# Mutating a nanobody against a single-stranded DNA-binding protein

The surface this nanobody covers is a stretch of beta strands and adjoining loops, where aromatic rings lie among threonines and charged side chains. It belongs to a single-stranded DNA-binding protein from Actinomycetes. All structures and outcomes here are a structural model's predictions, plausible but never measured.

Target sequence: MSNPFNNGTIVGNAAREPKIFEHANGGATVKLNVYARNTFKNKSTGKVESEIVELTGYVADAKNLGVFGCIGAGDRVAVSYSLKTDNYTDKDGNKHYPLVARIDTVQLIDSKKESEARAARRENSADNAAANDSEEVPF

Starting nanobody: QVQLVESGGGLVQPGGSLRLSCAASRSLFDFFYVGWYRQAPGKERESVASHAKYFSPAYADSVKGRFTISRDNAKNTVYLQMNSLKPEDTAVYYCTTAEDDDPRLSWGQGTQVTVSS

Predicted complex (target, then binder):
């Protein structure tokens, strides 16, 4: 359930499959890196650049990753998150206040059907010998 | 590479307590994940306690309520407080860590804990 006082959404492409850190209680921590495009072009390059955002989630059963087990490199995802702090004092006595994006929910946007539709369009384009340029580069 | 050195093991009677320490050669903030595993003779290694950044510690059901993982950032040391020890807790205990974005574990050499009357 999202927190109406502390929430955000990132839509972008997974950099890779999520990293899974299994815990003693049978659960797992999940790390997911997402490329999120900027809304503007870089005037010098003519390209829309992306930012990489690290998000961290948790699953109660490492044998049951749900959607996290279905995410691969380049897959389009929508991530709902909350901002958290993990405040600490280092060995020199300096205080640190890092912000962490904690995953609330994740949805795959590029379903298997969408991937299959893209493959079918590529086959039709090869038959017509008409190749159009790409639109978005996930890396 | 990180070096992990465990200490604090020994012989203790049932119902007793021990506190294991794990000194790391690098800052604990370099590691996303720290944990304790144990291995009894003839058995597979099992995770008993773990802690990932930004989350609460997790424990195996067999030790929950009796064992507590903690850290001292100033001493760069991870602890395992073991209370109400049972003969079934007899094992070699290993400290483990994983770096950011790499779930593969680094391991210490282990410290023996023996619980017998």
């Amino acid at each position: 359930m999202s927190n109406p006082f502390n929430n955000g959404t990132i839509v972008g492409n997974a950099a890779r499959e999520p990293k899974i850190f299994e815990h003693a209680n049978g659960g797992a921590t999940v790390k997911l890196n997402v490329y999120a495009r900027n809304t503007f072009k870089n005037k010098s390059t003519g390209k829309v650049e992306s930012e990489i955002v690290e998000l961290t989630g948790y699953v109660a059963d490492a044998k049951n990753l749900g959607v996290f087990g279905c995410i691969g490199a380049g897959d389009r995802v929508a991530v709902s998150y909350s901002l958290k702090t993990d405040n600490y004092t280092d060995k020199d006595g300096n205080k640190h206040y890092p912000l962490v994006a904690r995953i609330d929910t994740v949805q795959l946007i590029d379903s298997k059907k969408e991937s299959e539709a893209r493959a079918a369009r590529r086959e039709n384009s090869a038959d017509n010998a008409a190749a159009n340029d790409s639109e978005e580069v996930p890396f | 590479q990180v070096q992990l050195v465990e200490s604090g093991g020994g012989l203790v009677q049932p119902g007793g307590s021990l506190r294991l320490s794990c000194a790391a050669s690098r800052s604990l903030f370099d590691f996303f994940y720290v944990g304790w595993y144990r291995q009894a003779p003839g058995k597979e290694r099992e995770s008993v306690a773990s802690h990932a950044k930004y989350f609460s510690p997790a424990y195996a059901d067999s030790v929950k309520g009796r064992f507590t993982i903690s850290r001292d950032n100033a001493k760069n040391t991870v602890y395992l407080q073991m209370n109400s020890l049972k003969p079934e807790d007899t094992a070699v205990y290993y400290c483990t860590t994983a770096e950011d974005d790499d779930p593969r574990l680094s391991w210490g050499q282990g410290t023996q804990v023996t619980v017998s009357s």

Residues are numbered sequentially along each chain, not by an antibody scheme. Every mutation is in the nanobody, and each trial is compared with the working design, the best one so far.

1. Q: What does Pro103Leu do in CDR3?
A: It is predicted to impair binding severely. The proline rests against target Lys19, Ile20 and Phe21, while the leucine variant has no reliable docking position. Proline's ring restricts the backbone, so it may help shape the loop for this strand.

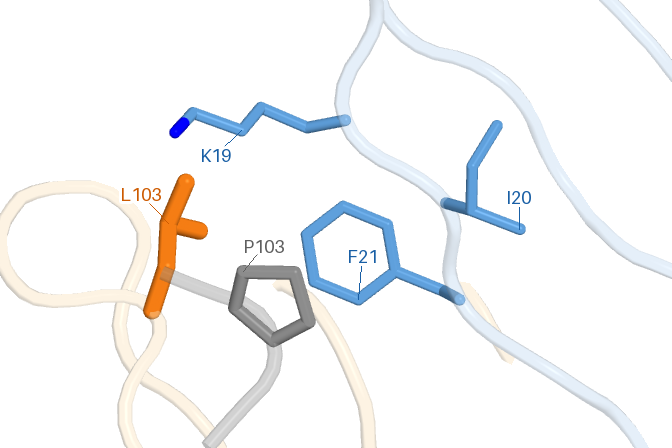
Pro103Leu overlaid on the earlier pose near target Lys19, Ile20 and Phe21, with the old side chain gray, the new one orange and target residues blue. The close-ups each come from a single predicted structure, whose polar contacts are dashed; the text follows the consensus of the predictions, so the two can differ.

2. Q: How does Ala52Gly + Ala98Val fare?
A: The pair underperforms badly in silico. Ala52 in CDR2 touches target Thr29, and Ala98 in CDR3 touches target Phe21, but the variant cannot be placed with confidence. Glycine might loosen its loop, or valine might crowd the ring; either could be responsible.

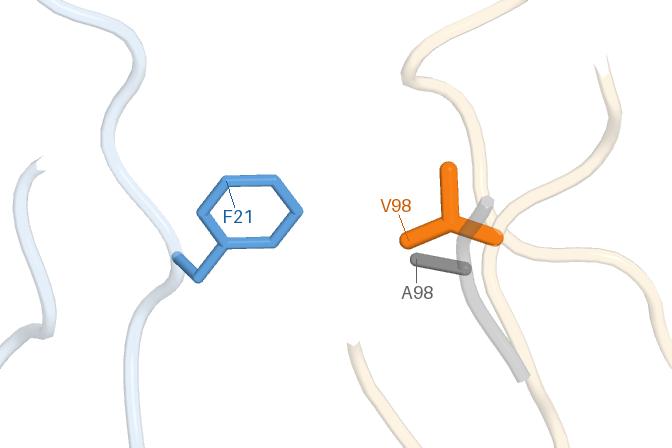
Ala98Val overlaid on the earlier pose, with target Phe21.

3. Q: What happens with Phe32Val in CDR1?
A: Predicted affinity is far lower. The phenylalanine spans target Phe21, Thr29, Lys31 and Thr56, and with valine no dependable complex emerges. A short, branched side chain probably cannot reach across this patch.

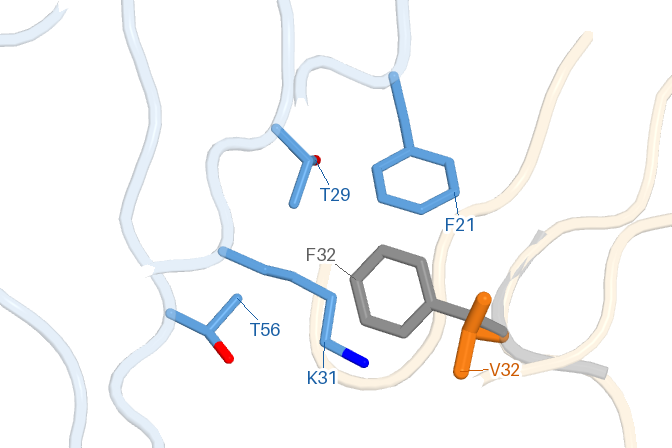
Phe32Val overlaid on the earlier pose, with target Phe21, Thr29, Lys31 and Thr56.

4. Q: What about Ser50Pro + Tyr59Gln in CDR2?
A: This variant heavily underperforms in silico. Ser50 hydrogen-bonds to target His23 and the Ala24 backbone, whereas Tyr59 only grazes target Ala24 and Asn25. The variant's placement is uncertain. Proline lacks serine's hydroxyl and can distort a strand, making it the likelier, though unproven, cause.

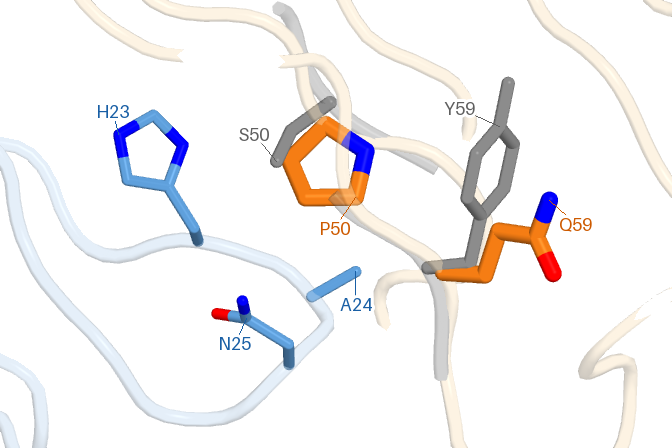
Ser50Pro + Tyr59Gln overlaid on the earlier pose, with target His23, Ala24 and Asn25.

5. Q: How does Ala52His compare?
A: It is predicted to impair binding sharply. Alanine's methyl group sits against target Thr29, and the histidine variant finds no convincing fit. A rigid ring may be hard to accommodate there.

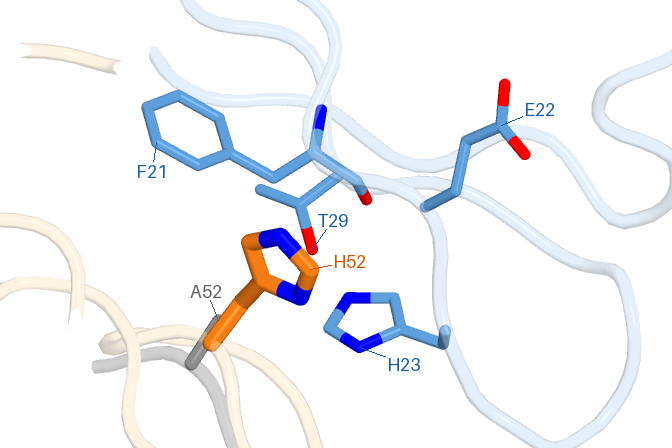
Ala52His overlaid on the earlier pose, with target Phe21, Glu22, His23 and Thr29.

6. Q: What does Tyr59Val do?
A: Predicted affinity is about the same, so the working design stands. Both side chains merely brush target Ala24 and Asn25, suggesting a peripheral position. Nanobody Ala52 and Ala58 lose contact with target Thr29 and His23, respectively, at no evident cost.

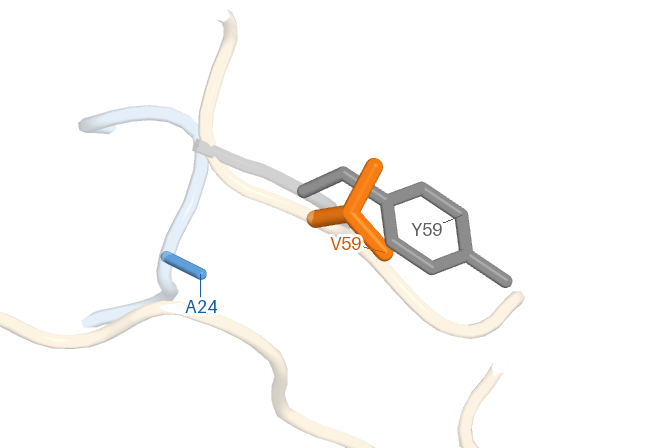
Tyr59Val beside target Ala24.

7. Q: What follows from Tyr33Met in CDR1?
A: It strongly outperforms in silico and becomes the working design. Tyrosine lies against target Phe21 and His23 and hydrogen-bonds to the Glu22 backbone. Methionine gives up that bond but nestles against all three residues. Nanobody Phe55 also reaches target His23, while Ser50 loses its bond to it. A slimmer, flexible side chain may let the surfaces settle together more comfortably.

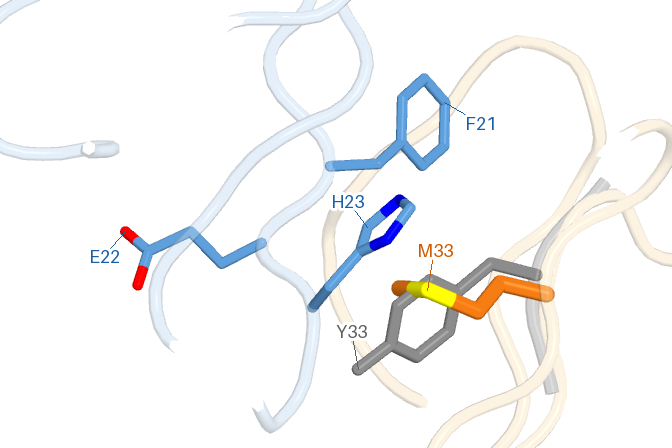
Tyr33Met with target Phe21, Glu22 and His23.

8. Q: How does Ala58Thr fare in CDR2?
A: Predicted binding hardly changes, and alanine stays. Threonine keeps the contact with target Asn25, adds His23 and hydrogen-bonds to the Ala24 backbone. Those gains may be offset by nanobody Phe55 slipping off target Thr56.

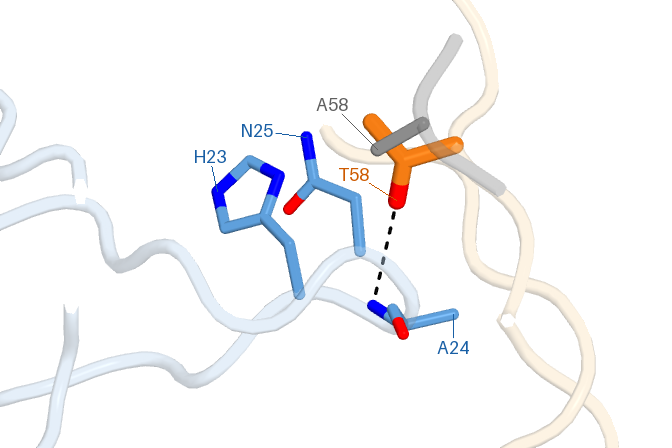
Ala58Thr with target His23, Ala24 and Asn25.

9. Q: What happens with Ala52Gln + Pro103His?
A: Predicted affinity is lower. Gln52 turns a marginal contact into hydrogen bonds with target His23, Thr29 and the backbone of Phe21 and Glu22, while His103 keeps proline's partners. However, nanobody Met33 loses target Phe21, and Phe55 loses target Thr56 and Tyr58. The new bonds may come at the expense of more valuable packing, though neither mutation is tested alone.

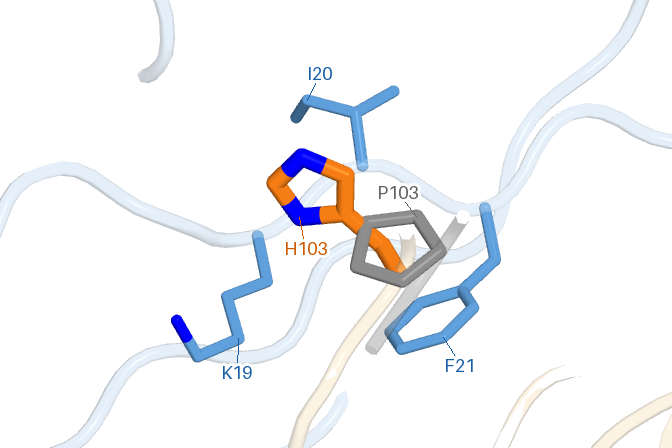
Pro103His with target Lys19, Ile20 and Phe21.

10. Q: What about Phe29Leu + Phe32Leu in CDR1?
A: Together they are predicted to impair binding greatly. Phe29 leans on target Tyr88 and Asp90, and Phe32 on target Phe21, Thr29 and Lys31. With leucines, the model finds no trustworthy arrangement. Hydrophobicity alone seems insufficient at one or both positions.

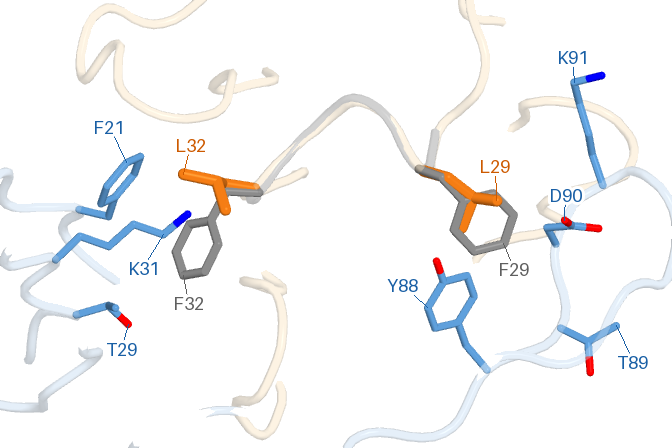
Phe29Leu + Phe32Leu overlaid on the earlier pose, with target residues including Phe21, Lys31, Tyr88 and Asp90.

11. Q: How does Tyr54His compare in CDR2?
A: It performs about equally in silico and is not kept. Both rings contact target Asp86 and Val100, and histidine's side chain hydrogen-bonds to Asp86 where tyrosine used its backbone. A smaller polar ring apparently does the same job.

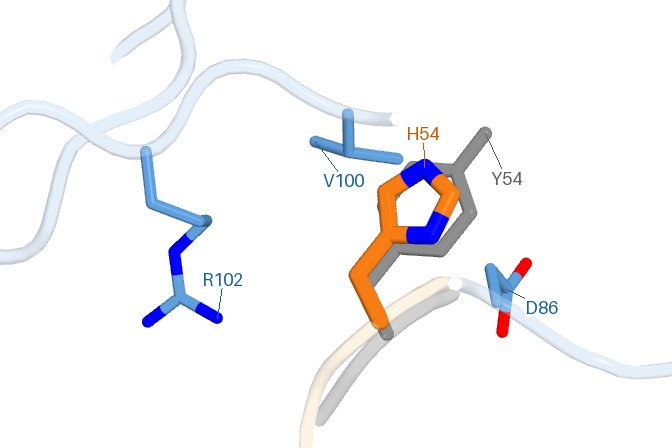
Tyr54His with target Asp86, Val100 and Arg102.

12. Q: What does Tyr54Leu + Asp101Ala do?
A: Predicted affinity drops steeply. Tyr54 contacts target Asp86 and Val100, and Asp101 in CDR3 bonds through its backbone to target Lys19. The variant has no well-defined binding mode. Leucine may suit the charged surroundings poorly, or alanine may alter CDR3; the trial cannot separate these.

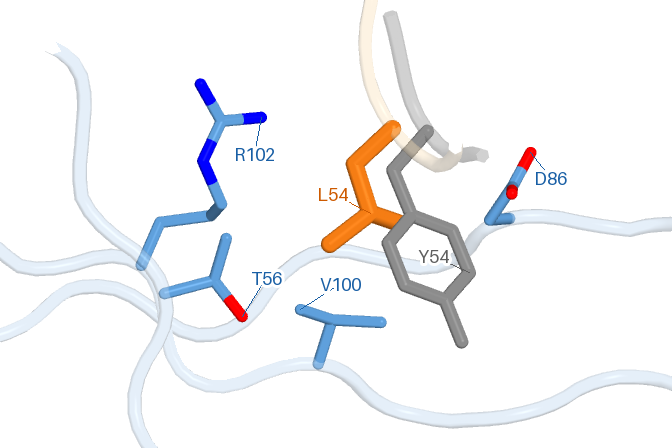
Tyr54Leu overlaid on the earlier pose, with target Thr56, Asp86, Val100 and Arg102.

13. Q: How does Lys53Arg + Tyr54Gln fare in CDR2?
A: The pair is predicted to improve binding, and both join the working design. Lysine scarcely reaches target Asp86, but arginine forms a salt bridge with it. Gln54 stays against target Asp86 and Val100, and trades a backbone bond to Asp86 for backbone and side-chain bonds to target Arg102. Either change could help on this charged patch.

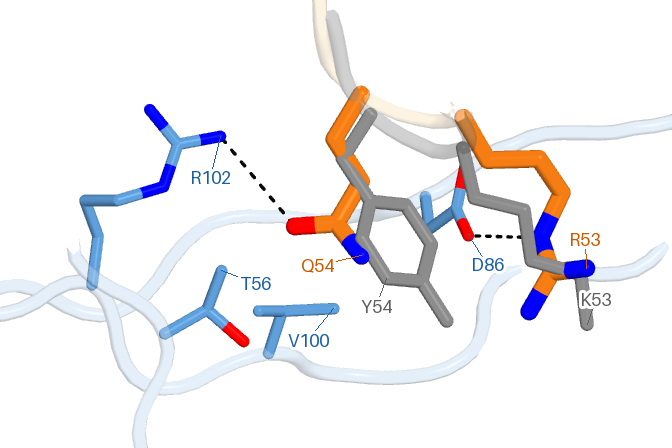
Lys53Arg + Tyr54Gln with target Thr56, Asp86, Val100 and Arg102.

14. Q: What happens with Phe32Met + Tyr59Ala?
A: The variant roughly ties in silico, so neither mutation is adopted. Met32 loses target Thr29 but holds Phe21 and Lys31, and position 59 remains marginal. Methionine's length may supply the reach that valine lacks, so a ring appears dispensable here.

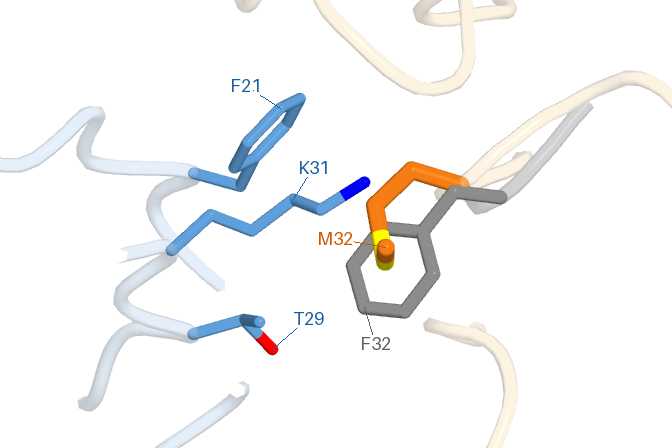
Phe32Met with target Phe21, Thr29 and Lys31.

15. Q: What about Met33Tyr + Gln54Tyr?
A: Restoring both tyrosines makes predicted affinity much lower. Tyr33 regains its bond to the target Glu22 backbone, but Tyr54 lacks glutamine's side-chain bond to target Arg102. Nanobody Phe55 leaves target His23, and Asp101 loses its bond to target Lys19. Trial 7 suggests that position 33 accounts for much of the drop.

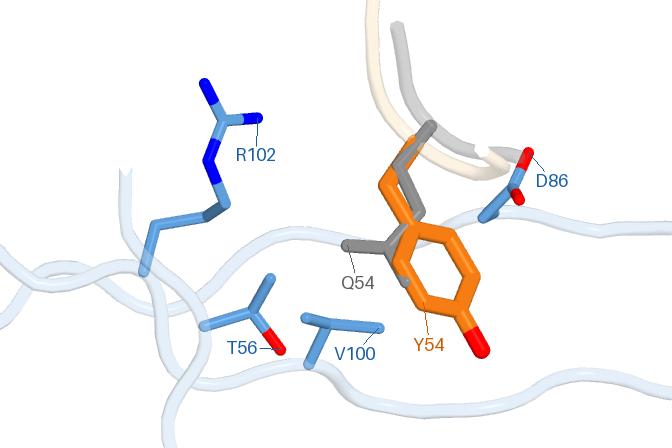
Gln54Tyr with target Thr56, Asp86, Val100 and Arg102.

16. Q: How does Ser50Thr + Asp100Phe compare?
A: Predicted binding is essentially level, and the working design is unchanged. Thr50 preserves the bond to the target Ala24 backbone and adds packing with His23 and Ala24. In CDR3, Phe100 forfeits the salt bridge to target Lys31 but retains the backbone bond. Nanobody Met33 loses target Glu22 and His23, so gains and losses may cancel.

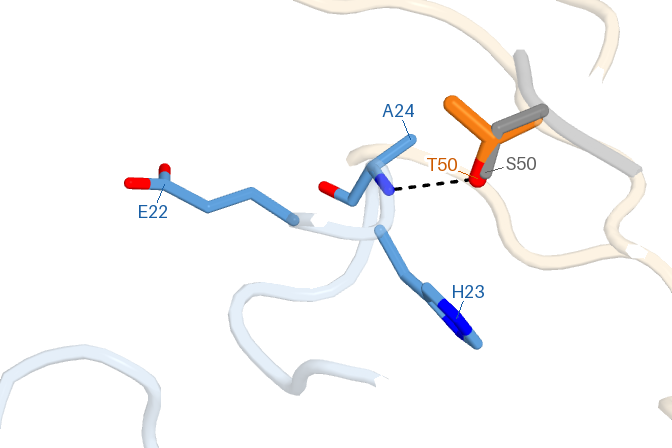
Ser50Thr with target Glu22, His23 and Ala24.

17. Q: What does Met33Arg + Ala58His do?
A: It underperforms by a wide margin in silico. Met33 lies along target Phe21, Glu22 and His23, and Ala58 meets target Asn25, but the variant cannot be docked reliably. Burying arginine's charge could be costly, as could histidine's extra bulk.

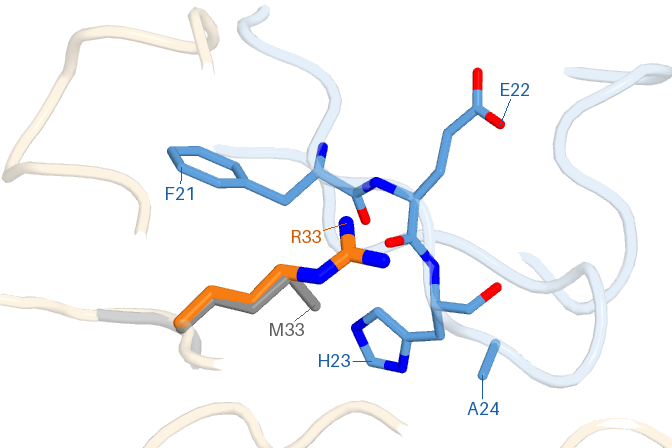
Met33Arg overlaid on the earlier pose, with target Phe21, Glu22, His23 and Ala24.

18. Q: How does Ser27Asp + Asp100Gln fare?
A: Predicted affinity is higher, and both mutations are kept. Ser27 in CDR1 has no lasting contact, whereas aspartate touches target Lys91, albeit near the like-charged Asp90. Gln100 replaces the salt bridge to target Lys31 with a hydrogen bond and keeps the backbone bond. Removing a negative charge near target Glu54 may help, but the contacts do not clearly explain the gain.

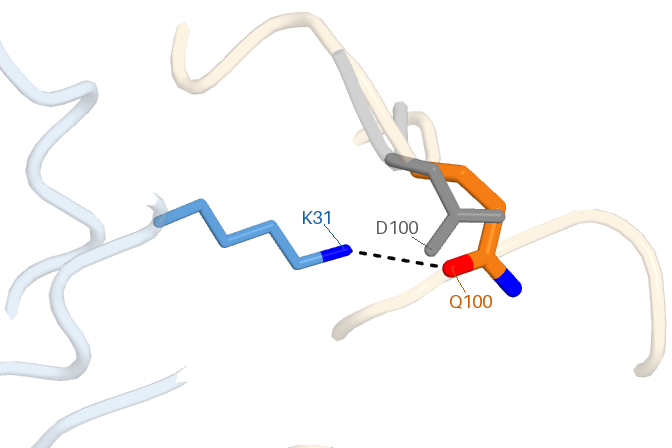
Asp100Gln with target Lys31.

The best design overall carries Ser27Asp + Tyr33Met + Lys53Arg + Tyr54Gln + Asp100Gln. It far outperforms the starting nanobody in silico, with a confidently modelled interface.

Final nanobody: QVQLVESGGGLVQPGGSLRLSCAASRDLFDFFMVGWYRQAPGKERESVASHARQFSPAYADSVKGRFTISRDNAKNTVYLQMNSLKPEDTAVYYCTTAEQDDPRLSWGQGTQVTVSS

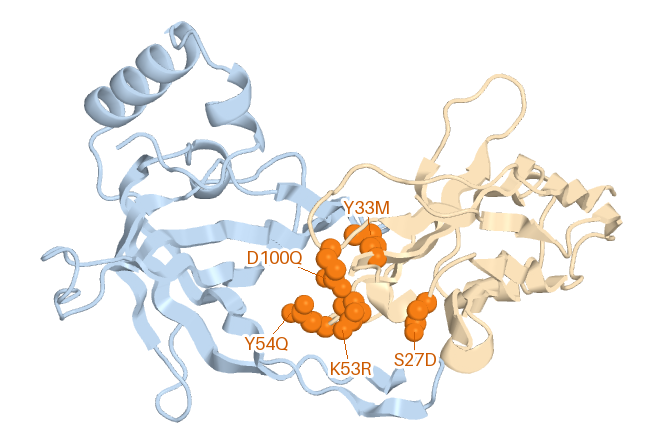
The whole final complex, with the target pale blue, the nanobody pale orange and side chains that differ from the start as orange spheres.

What does this target want from a binder? The predictions favor close packing around target Phe21, supplied by nanobody Phe32, Met33, Ala98 and Pro103. Methionine at 33 is the clearest single gain, and position 32 appears to need reach, from phenylalanine or methionine. Nanobody Phe29 meets target Tyr88, and Phe55 covers target His23, Thr29, Thr56, Tyr58 and Arg102, although neither is tested alone.

Around that core, the predictions favor polar partners: arginine at 53 for target Asp86, glutamine at 54 for target Arg102, and serine or threonine at 50 for the target Ala24 backbone. Glutamine at 100, facing target Lys31, is favored together with aspartate at 27, beside target Lys91. Nanobody position 59 is forgiving.

The predictions argue against valine at 32, tyrosine at 33, histidine at 52 and leucine at 103. Proline at 50 and arginine at 33 are also suspect, though seen only in pairs. Extra hydrogen bonds are not favored when they come with a loss of central packing.